A nanobody against a dienelactone hydrolase domain-containing protein

The target is a dienelactone hydrolase domain-containing protein from the Terrabacteria group.

Target sequence: MQHTAKVAVMGYCMGGALTVLAAVHVSELDAAVCWYGVPPEAAGDTSTIAIPFQGHFALNDAFFPIDQADALEAKLEAGNVTYECYRYEAQHAFGNENNDIYDPVATQQAWERSLAFLSTHLLANPTANP

Starting nanobody, numbered sequentially along the chain: EVQLAESGGGLVEPGGSLRLSCAASGRTEDILKMGWGRQAPGKQRELVATIRSTGSESYVDSVKGRFTISRDNAKNTVYLQMNSLKPEDTAVYYCNALSQYGDEPSKRSWGQGTQVTVSS

In silico complex, binder last:
């Protein structure tokens, strides 16, 4: 009998960039959810990601400009990665409720989408009784 | 669904100019940004220039100062003015539109492409 527990990584800002790299380098992960972080291309080849990936990116991000998210998505597409990305009319760190930048509407949407994605990829049992 | 129609490609000598057009039709109200990508033989497609509905422009470094993207929001049409063309600009150029509708993820739609050849 094989253990069926699944593990995901989720991160924000710098933690989001690290989440993308974890998806590239850590073979034990089953899903990744990234909020408004993009690592340098030299740090890993994102076209090699083999797990479901979800991204949440701010169109007006001054720290991780949206063109970096566009380039990341192009790599995911080239690698036939199972992914989905969402863009929000918001600024970097829009999910930080202790900041004037906080966008409660975008945050609610991104959070609901994160939970649904994780539910789909962590709680689903794709094969019974290996 | 968004449909994209490109035009304006052709053969031009090094140093020459071309202007590409792309008209979007269909569900255009949810387009977040439009732009151009290109694919040279044996290479992956790369984004070249983008413009948001707000007018914000972005370019890949290799075309900055030579290419200019513009848009006519009333016609959902974008233009790429390509000046000082070099042989390395030879590629199929694809119009694209990034849209996001309701609770669906972002989707990038691509046109069928127009050939640009820069050769003496």

All structures and effects on binding described here are computed predictions, not measurements.

The first mutant carries K33Y in the binder's CDR1, a replacement predicted to help binding greatly. The lysine forms salt bridges with target D67 and D70. The tyrosine gives these up, but lies against target L59, I66 and D70 and hydrogen bonds to D70 and R87. Nearby, binder S58 goes from hydrogen bonding with target D67 to simply resting against it. A ring that covers nonpolar surface while offering a hydroxyl seems to suit this site better than a flexible positive side chain. This mutant becomes the working design.

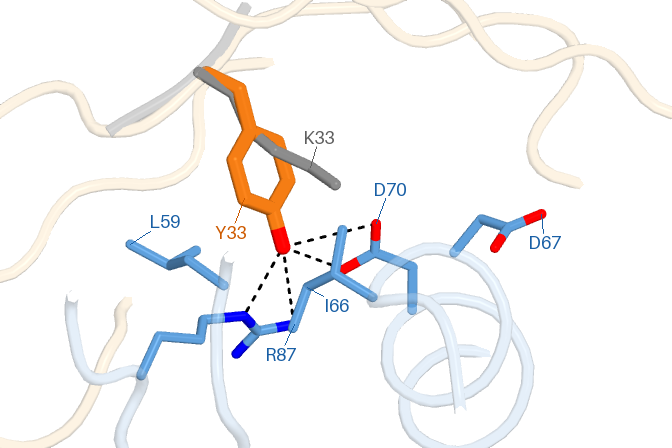
K33Y beside target L59, I66, D67, D70 and R87, with the old side chain gray, the new one orange and target residues blue. In every panel, a dashed line is a polar contact in that particular model; the text goes by what most predictions agree on, which may be fewer bonds.

With S106L in CDR3, the modelled complex appears far less stable than that of the working design. The serine pairs its backbone with that of target C85, adds a side-chain hydrogen bond to the same backbone and touches target R87. With leucine, no reliable binding arrangement emerges. Chains this close together probably leave little room for a branched group that cannot hydrogen bond, and S106 is kept.

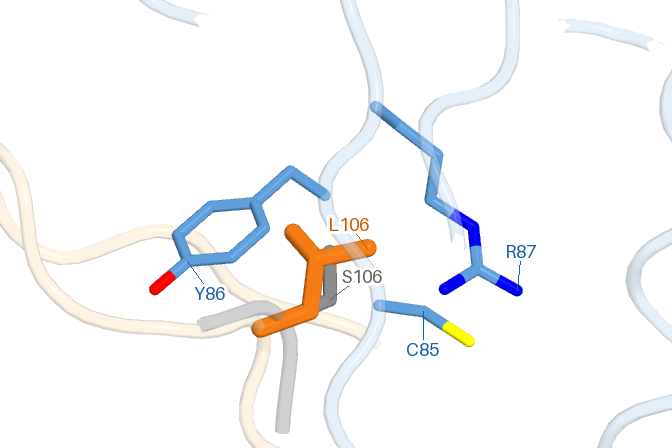
S106L, laid onto the earlier design's pose, near target C85, Y86 and R87.

If the binder takes P105N at the neighboring position, it is expected to bind much less strongly. The proline sits against target E84 and Y86, whereas the asparagine mutant cannot be placed with confidence. Proline offers a compact nonpolar ring and restricts the backbone, so its loss may cost both a contact and the shape of the loop. The proline stays.

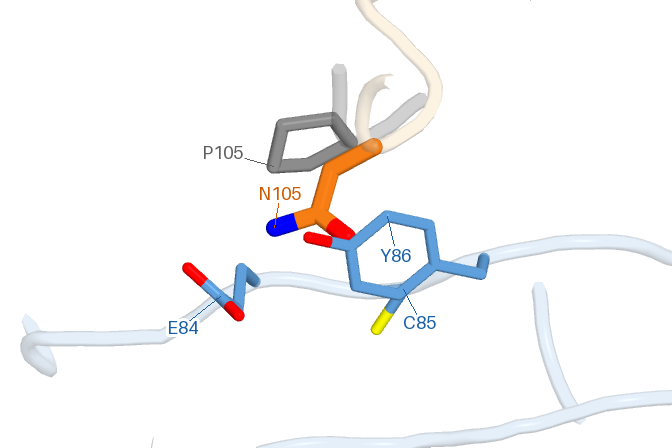
P105N, laid onto the earlier design's pose, near target E84, C85 and Y86.

Carrying S58K in CDR2, the binder is essentially unchanged in predicted binding. The serine rests against target D67, while the lysine only grazes P65 and D67 and forms no salt bridge. Binder Y33 picks up packing against target R87, with no evident net benefit. Placing a positive charge near an acid does not ensure that they pair, and the working design keeps its serine.

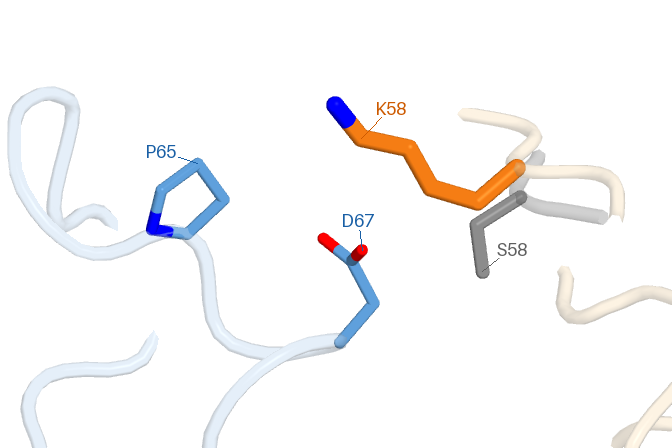
S58K with target P65 and D67.

Y33R in CDR1 and Q100E in CDR3 are evaluated together and are predicted to hurt binding severely. In the working design, the tyrosine covers target L59, I66 and D70, and the glutamine lies on target Y86 and R87 and hydrogen bonds to the R87 backbone. The double mutant has no dependable modelled position on the target. Loss of the ring, loss of the amide or both could be responsible, and neither replacement is retained.

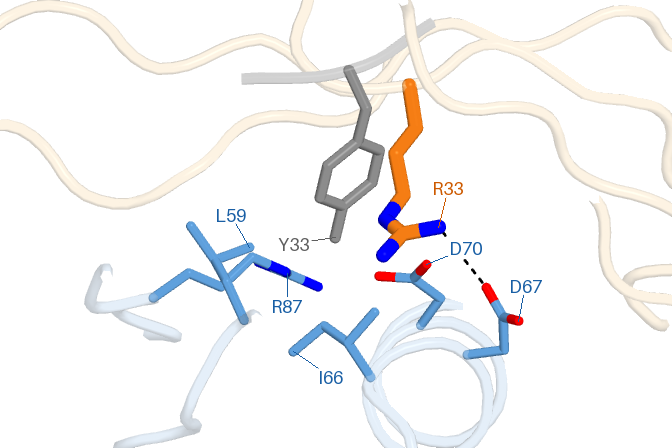
Y33R with target L59, I66, D67, D70 and R87.

With L98D in CDR3, the computed complex looks much less stable than that of the working design. The leucine leans on target R87. An aspartate might seem a natural partner for that arginine, yet no convincing complex is found. The site may need nonpolar contact, and acidic target residues nearby, such as E73, may repel a carboxylate. L98 remains.

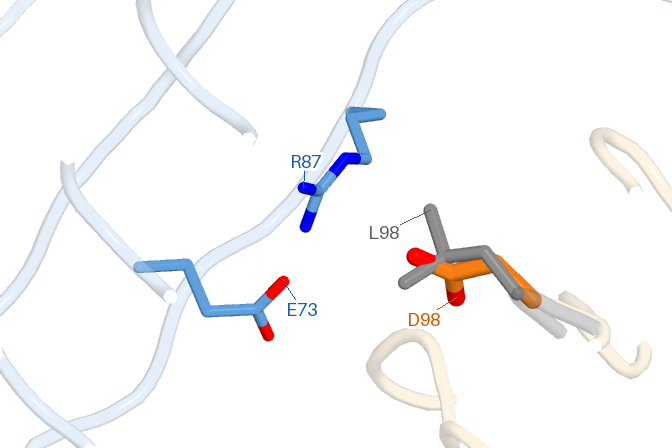
L98D, laid onto the earlier design's pose, near target E73 and R87.

Given Q100D alone, the binder is expected to bind far more weakly. The glutamine reaches target Y86 and the backbone of R87, but the contacts of the aspartate mutant cannot be assigned reliably. Aspartate is shorter and, like the glutamate tried earlier, puts a negative charge in place of an amide that can donate hydrogen bonds. This suggests a preference for the neutral amide, which is kept.

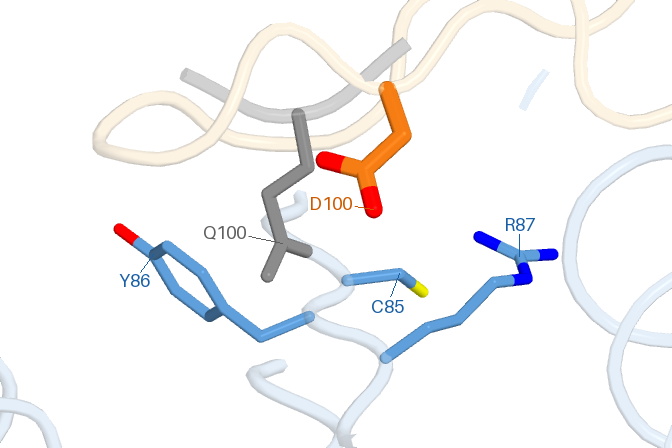
Q100D with target C85, Y86 and R87.

Carrying T50W in CDR2, the binder is improved in predicted binding. The threonine scarcely reaches target D70, whereas the tryptophan lies across D67 and D70 and hydrogen bonds to D70. The surrounding interface adjusts as well. Binder Q44 gains a hydrogen bond to target S47, binder L47 meets target A74, and binder R52 meets target I66. Meanwhile, binder Y33 loses its contacts with target L59 and I66 and its hydrogen bond to D70. The indole plausibly fills unused space against the target helix and takes over as a donor to D70. This mutant becomes the working design.

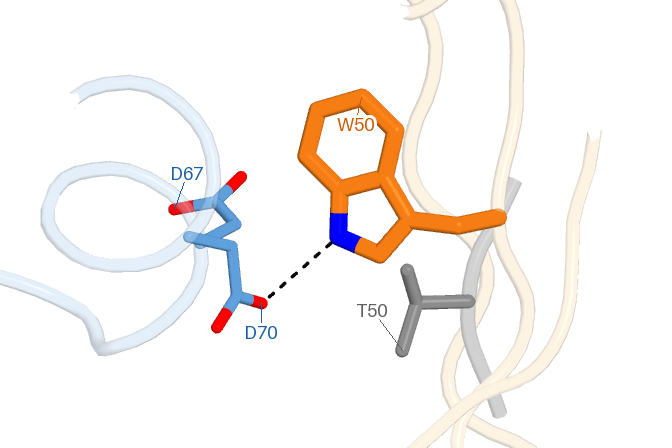
T50W with target D67 and D70.

The pairing of L32F in CDR1 with S58K is predicted to hurt binding badly. The leucine only brushes target R87, and the phenylalanine makes fuller contact with L59 and R87, while position 58 trades a faint contact with target D67 for one with N60. However, the binder shifts, so that its framework residue Q44 loses target S47 and A78 and its L47 loses target A74. Because S58K was neutral earlier, the larger ring is a reasonable suspect, but that comparison predates W50 and L32F is not tested alone. Both replacements are dropped.

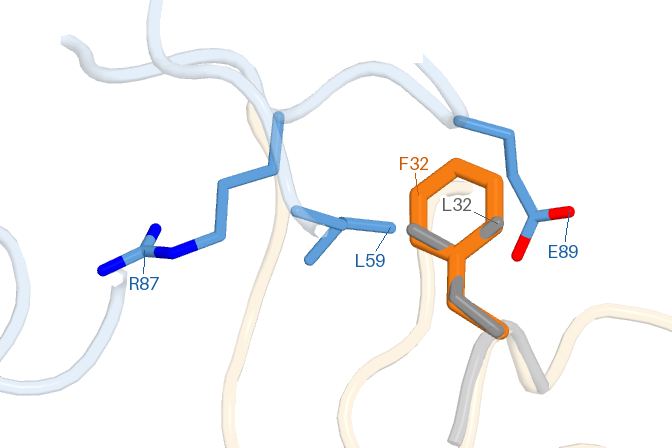
L32F near target L59, R87 and E89, with the old binder laid onto the new pose.

With E29S in CDR1 and R108L in CDR3, the modelled complex appears more stable than that of the working design. Position 29 has no lasting contact with the target before or after. The arginine at 108 by now forms a salt bridge with target E77, and the leucine instead lies against E73 and E77. Binder L98 moves from target E73 to R87, and binder S106 gains a hydrogen bond to R87. Leucine may fit well against the methylene groups of these glutamates, although the benefit cannot be assigned to either replacement alone. Both enter the working design.

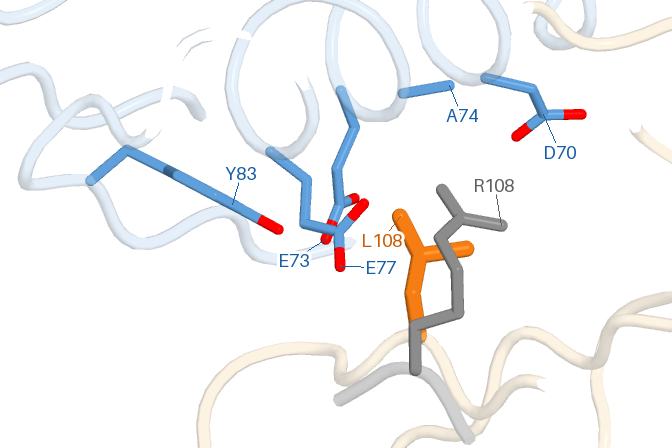
R108L with target D70, E73, A74, E77 and Y83.

If this binder takes L98F, it is expected to bind much less strongly. The leucine contacts target R87, while the phenylalanine lies against D70 and E73. Binder R52 then loses its contact with target I66 and its salt bridge to D70, and relief from its closeness to the like-charged R87 does not appear to compensate. Taken with L98D, the result suggests that the site suits a nonpolar side chain of moderate size, and leucine is retained.

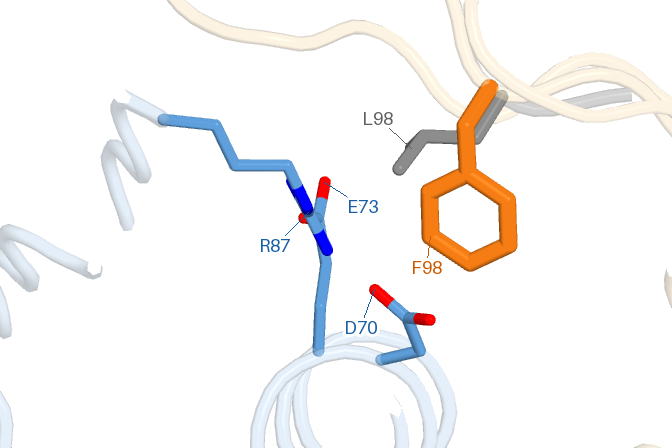
L98F with target D70, E73 and R87.

Carrying P105D, the binder is greatly impaired in predicted binding. The proline's fit against target E84 and Y86 gives way to a complex too uncertain to interpret. Repulsion from E84 could contribute, but neutral asparagine also fares badly, so loss of the proline itself is the simpler explanation. The working design is unchanged.

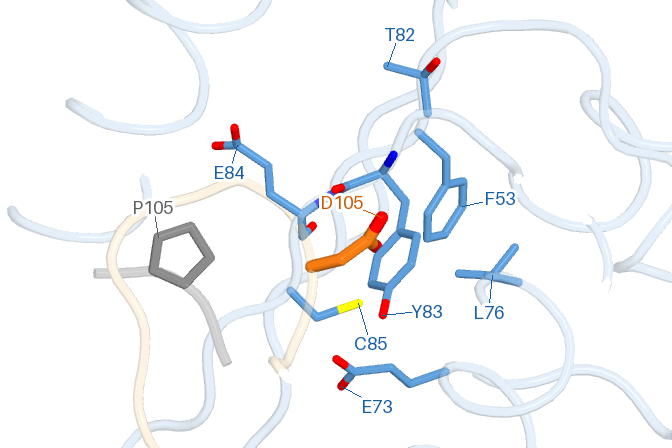
P105D, laid onto the earlier design's pose, with target residues including E73, Y83, E84 and C85.

G102T in CDR3 is predicted neither to help nor to hurt binding appreciably. The glycine makes only glancing contact with target R113, and the threonine has no consistent partner. Binder D103 loses its backbone hydrogen bond to R113 at little apparent cost. Position 102 seems peripheral enough to tolerate a side chain, but the replacement is not carried forward.

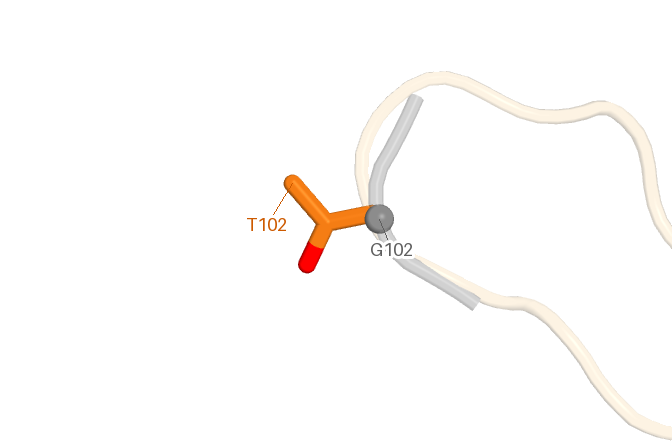
G102T, with no target residue close enough to be drawn.

With W50Y and the reversion L108R, the computed complex appears far less stable than that of the working design. The tyrosine hardly reaches target D70 and lacks the tryptophan's packing and hydrogen bond. The arginine leaves the leucine's site on target E73 and E77 to form a salt bridge with D70, which brings it close to the positive R87. Binder Y33 and L47 gain contacts with D70, but binder R52 loses target I66 and its own salt bridge to D70, and binder Q44 loses its hydrogen bond to target S47. The smaller ring and competition between arginines for D70 may both contribute. Neither replacement is kept.

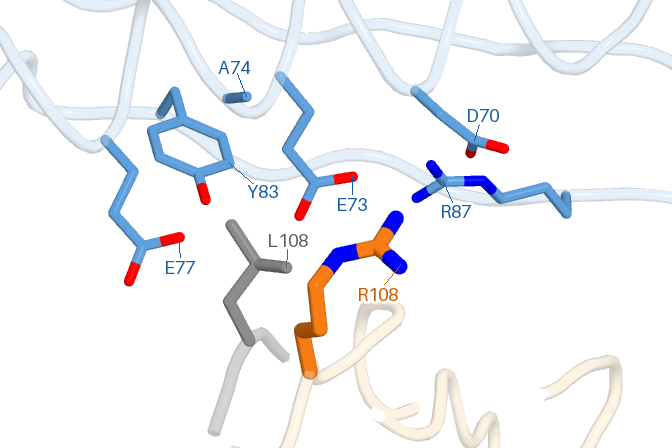
L108R with target D70, E73, A74, E77, Y83 and R87.

Given Y33I, the binder is expected to bind far more weakly. By this stage the tyrosine simply rests against target D70, yet the isoleucine mutant finds no well-defined position. That modest contact does not explain so large a loss. The ring may also support neighboring binder side chains in a way that a branched aliphatic group cannot, and Y33 stays.

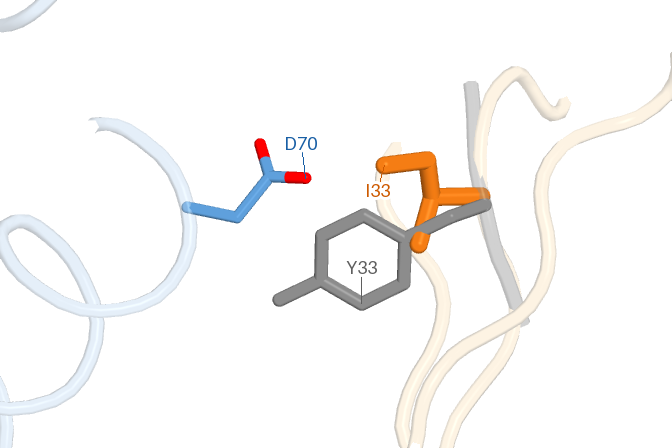
Y33I, laid onto the earlier design's pose, near target D70.

Carrying P105F, the binder is severely impaired in predicted binding. Phenylalanine could in principle supply nonpolar contact where proline meets target E84 and Y86, but no trustworthy complex results. Polar, acidic and aromatic replacements all fare poorly here, which points to a need for proline's compact shape or its backbone constraint. P105 is retained.

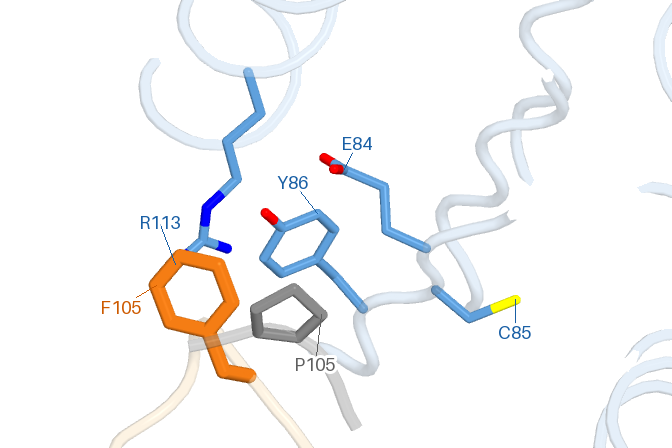
P105F, laid onto the earlier design's pose, near target E84, C85, Y86 and R113.

S106H is predicted to hurt binding greatly. The serine side chain now hydrogen bonds to target E73, R87 and the backbone of C85. Histidine preserves the backbone pairing with C85, but exchanges the hydroxyl's bonds for packing against target Y86 and R87 and a hydrogen bond to the R87 backbone. The binder shifts, its Q44 leaves target A78, and its S58 and Q100 lose their hydrogen bonds to target D67 and the R87 backbone, respectively. As with leucine, the extra bulk seems hard to accommodate, and serine is kept.

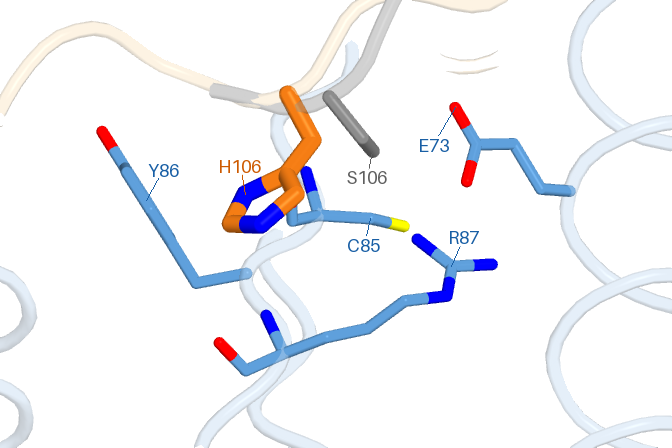
S106H with target E73, C85, Y86 and R87.

The best design overall carries E29S, K33Y, T50W and R108L. It is predicted to bind far better than the starting nanobody, and its interface is modelled with confidence.

Final sequence: EVQLAESGGGLVEPGGSLRLSCAASGRTSDILYMGWGRQAPGKQRELVAWIRSTGSESYVDSVKGRFTISRDNAKNTVYLQMNSLKPEDTAVYYCNALSQYGDEPSKLSWGQGTQVTVSS

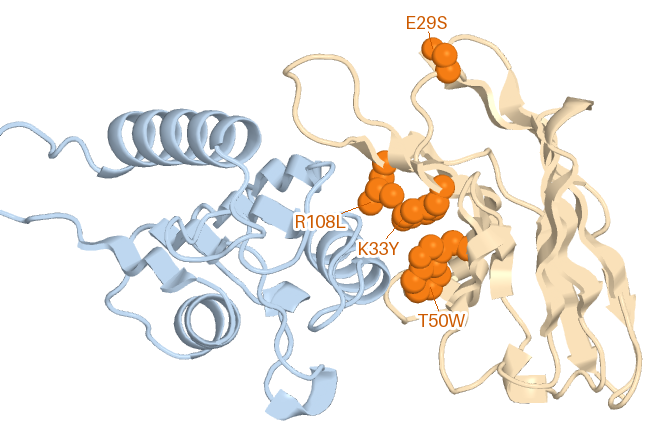
The final complex, with the target pale blue, the binder pale orange and the side chains that differ from the start as orange spheres.

The predictions favor a binder that covers the target's acidic helix, from D67 to E77, largely with uncharged side chains. Near target D70 they favor aromatic residues able to hydrogen bond, binder Y33 and W50, while binder R52 supplies a salt bridge. Against target E73 and E77 they favor leucine at binder position 108, at least in combination with S29. The binder's framework residues Q44, L47 and W110 extend this surface.

Along the target strand from E84 to R87, the predictions favor a closely fitted CDR3, with a medium-sized nonpolar residue at 98, a neutral amide at 100, proline at 105 and a small hydroxyl-bearing residue at 106. Binder positions 58 and 102 each tolerate the single replacement tried, without gain. The changes to avoid are acids at 98 or 100, loss of Y33 or P105, and added bulk at 98, 106 and possibly 32, where a larger side chain can gain local contacts at the expense of others across the interface.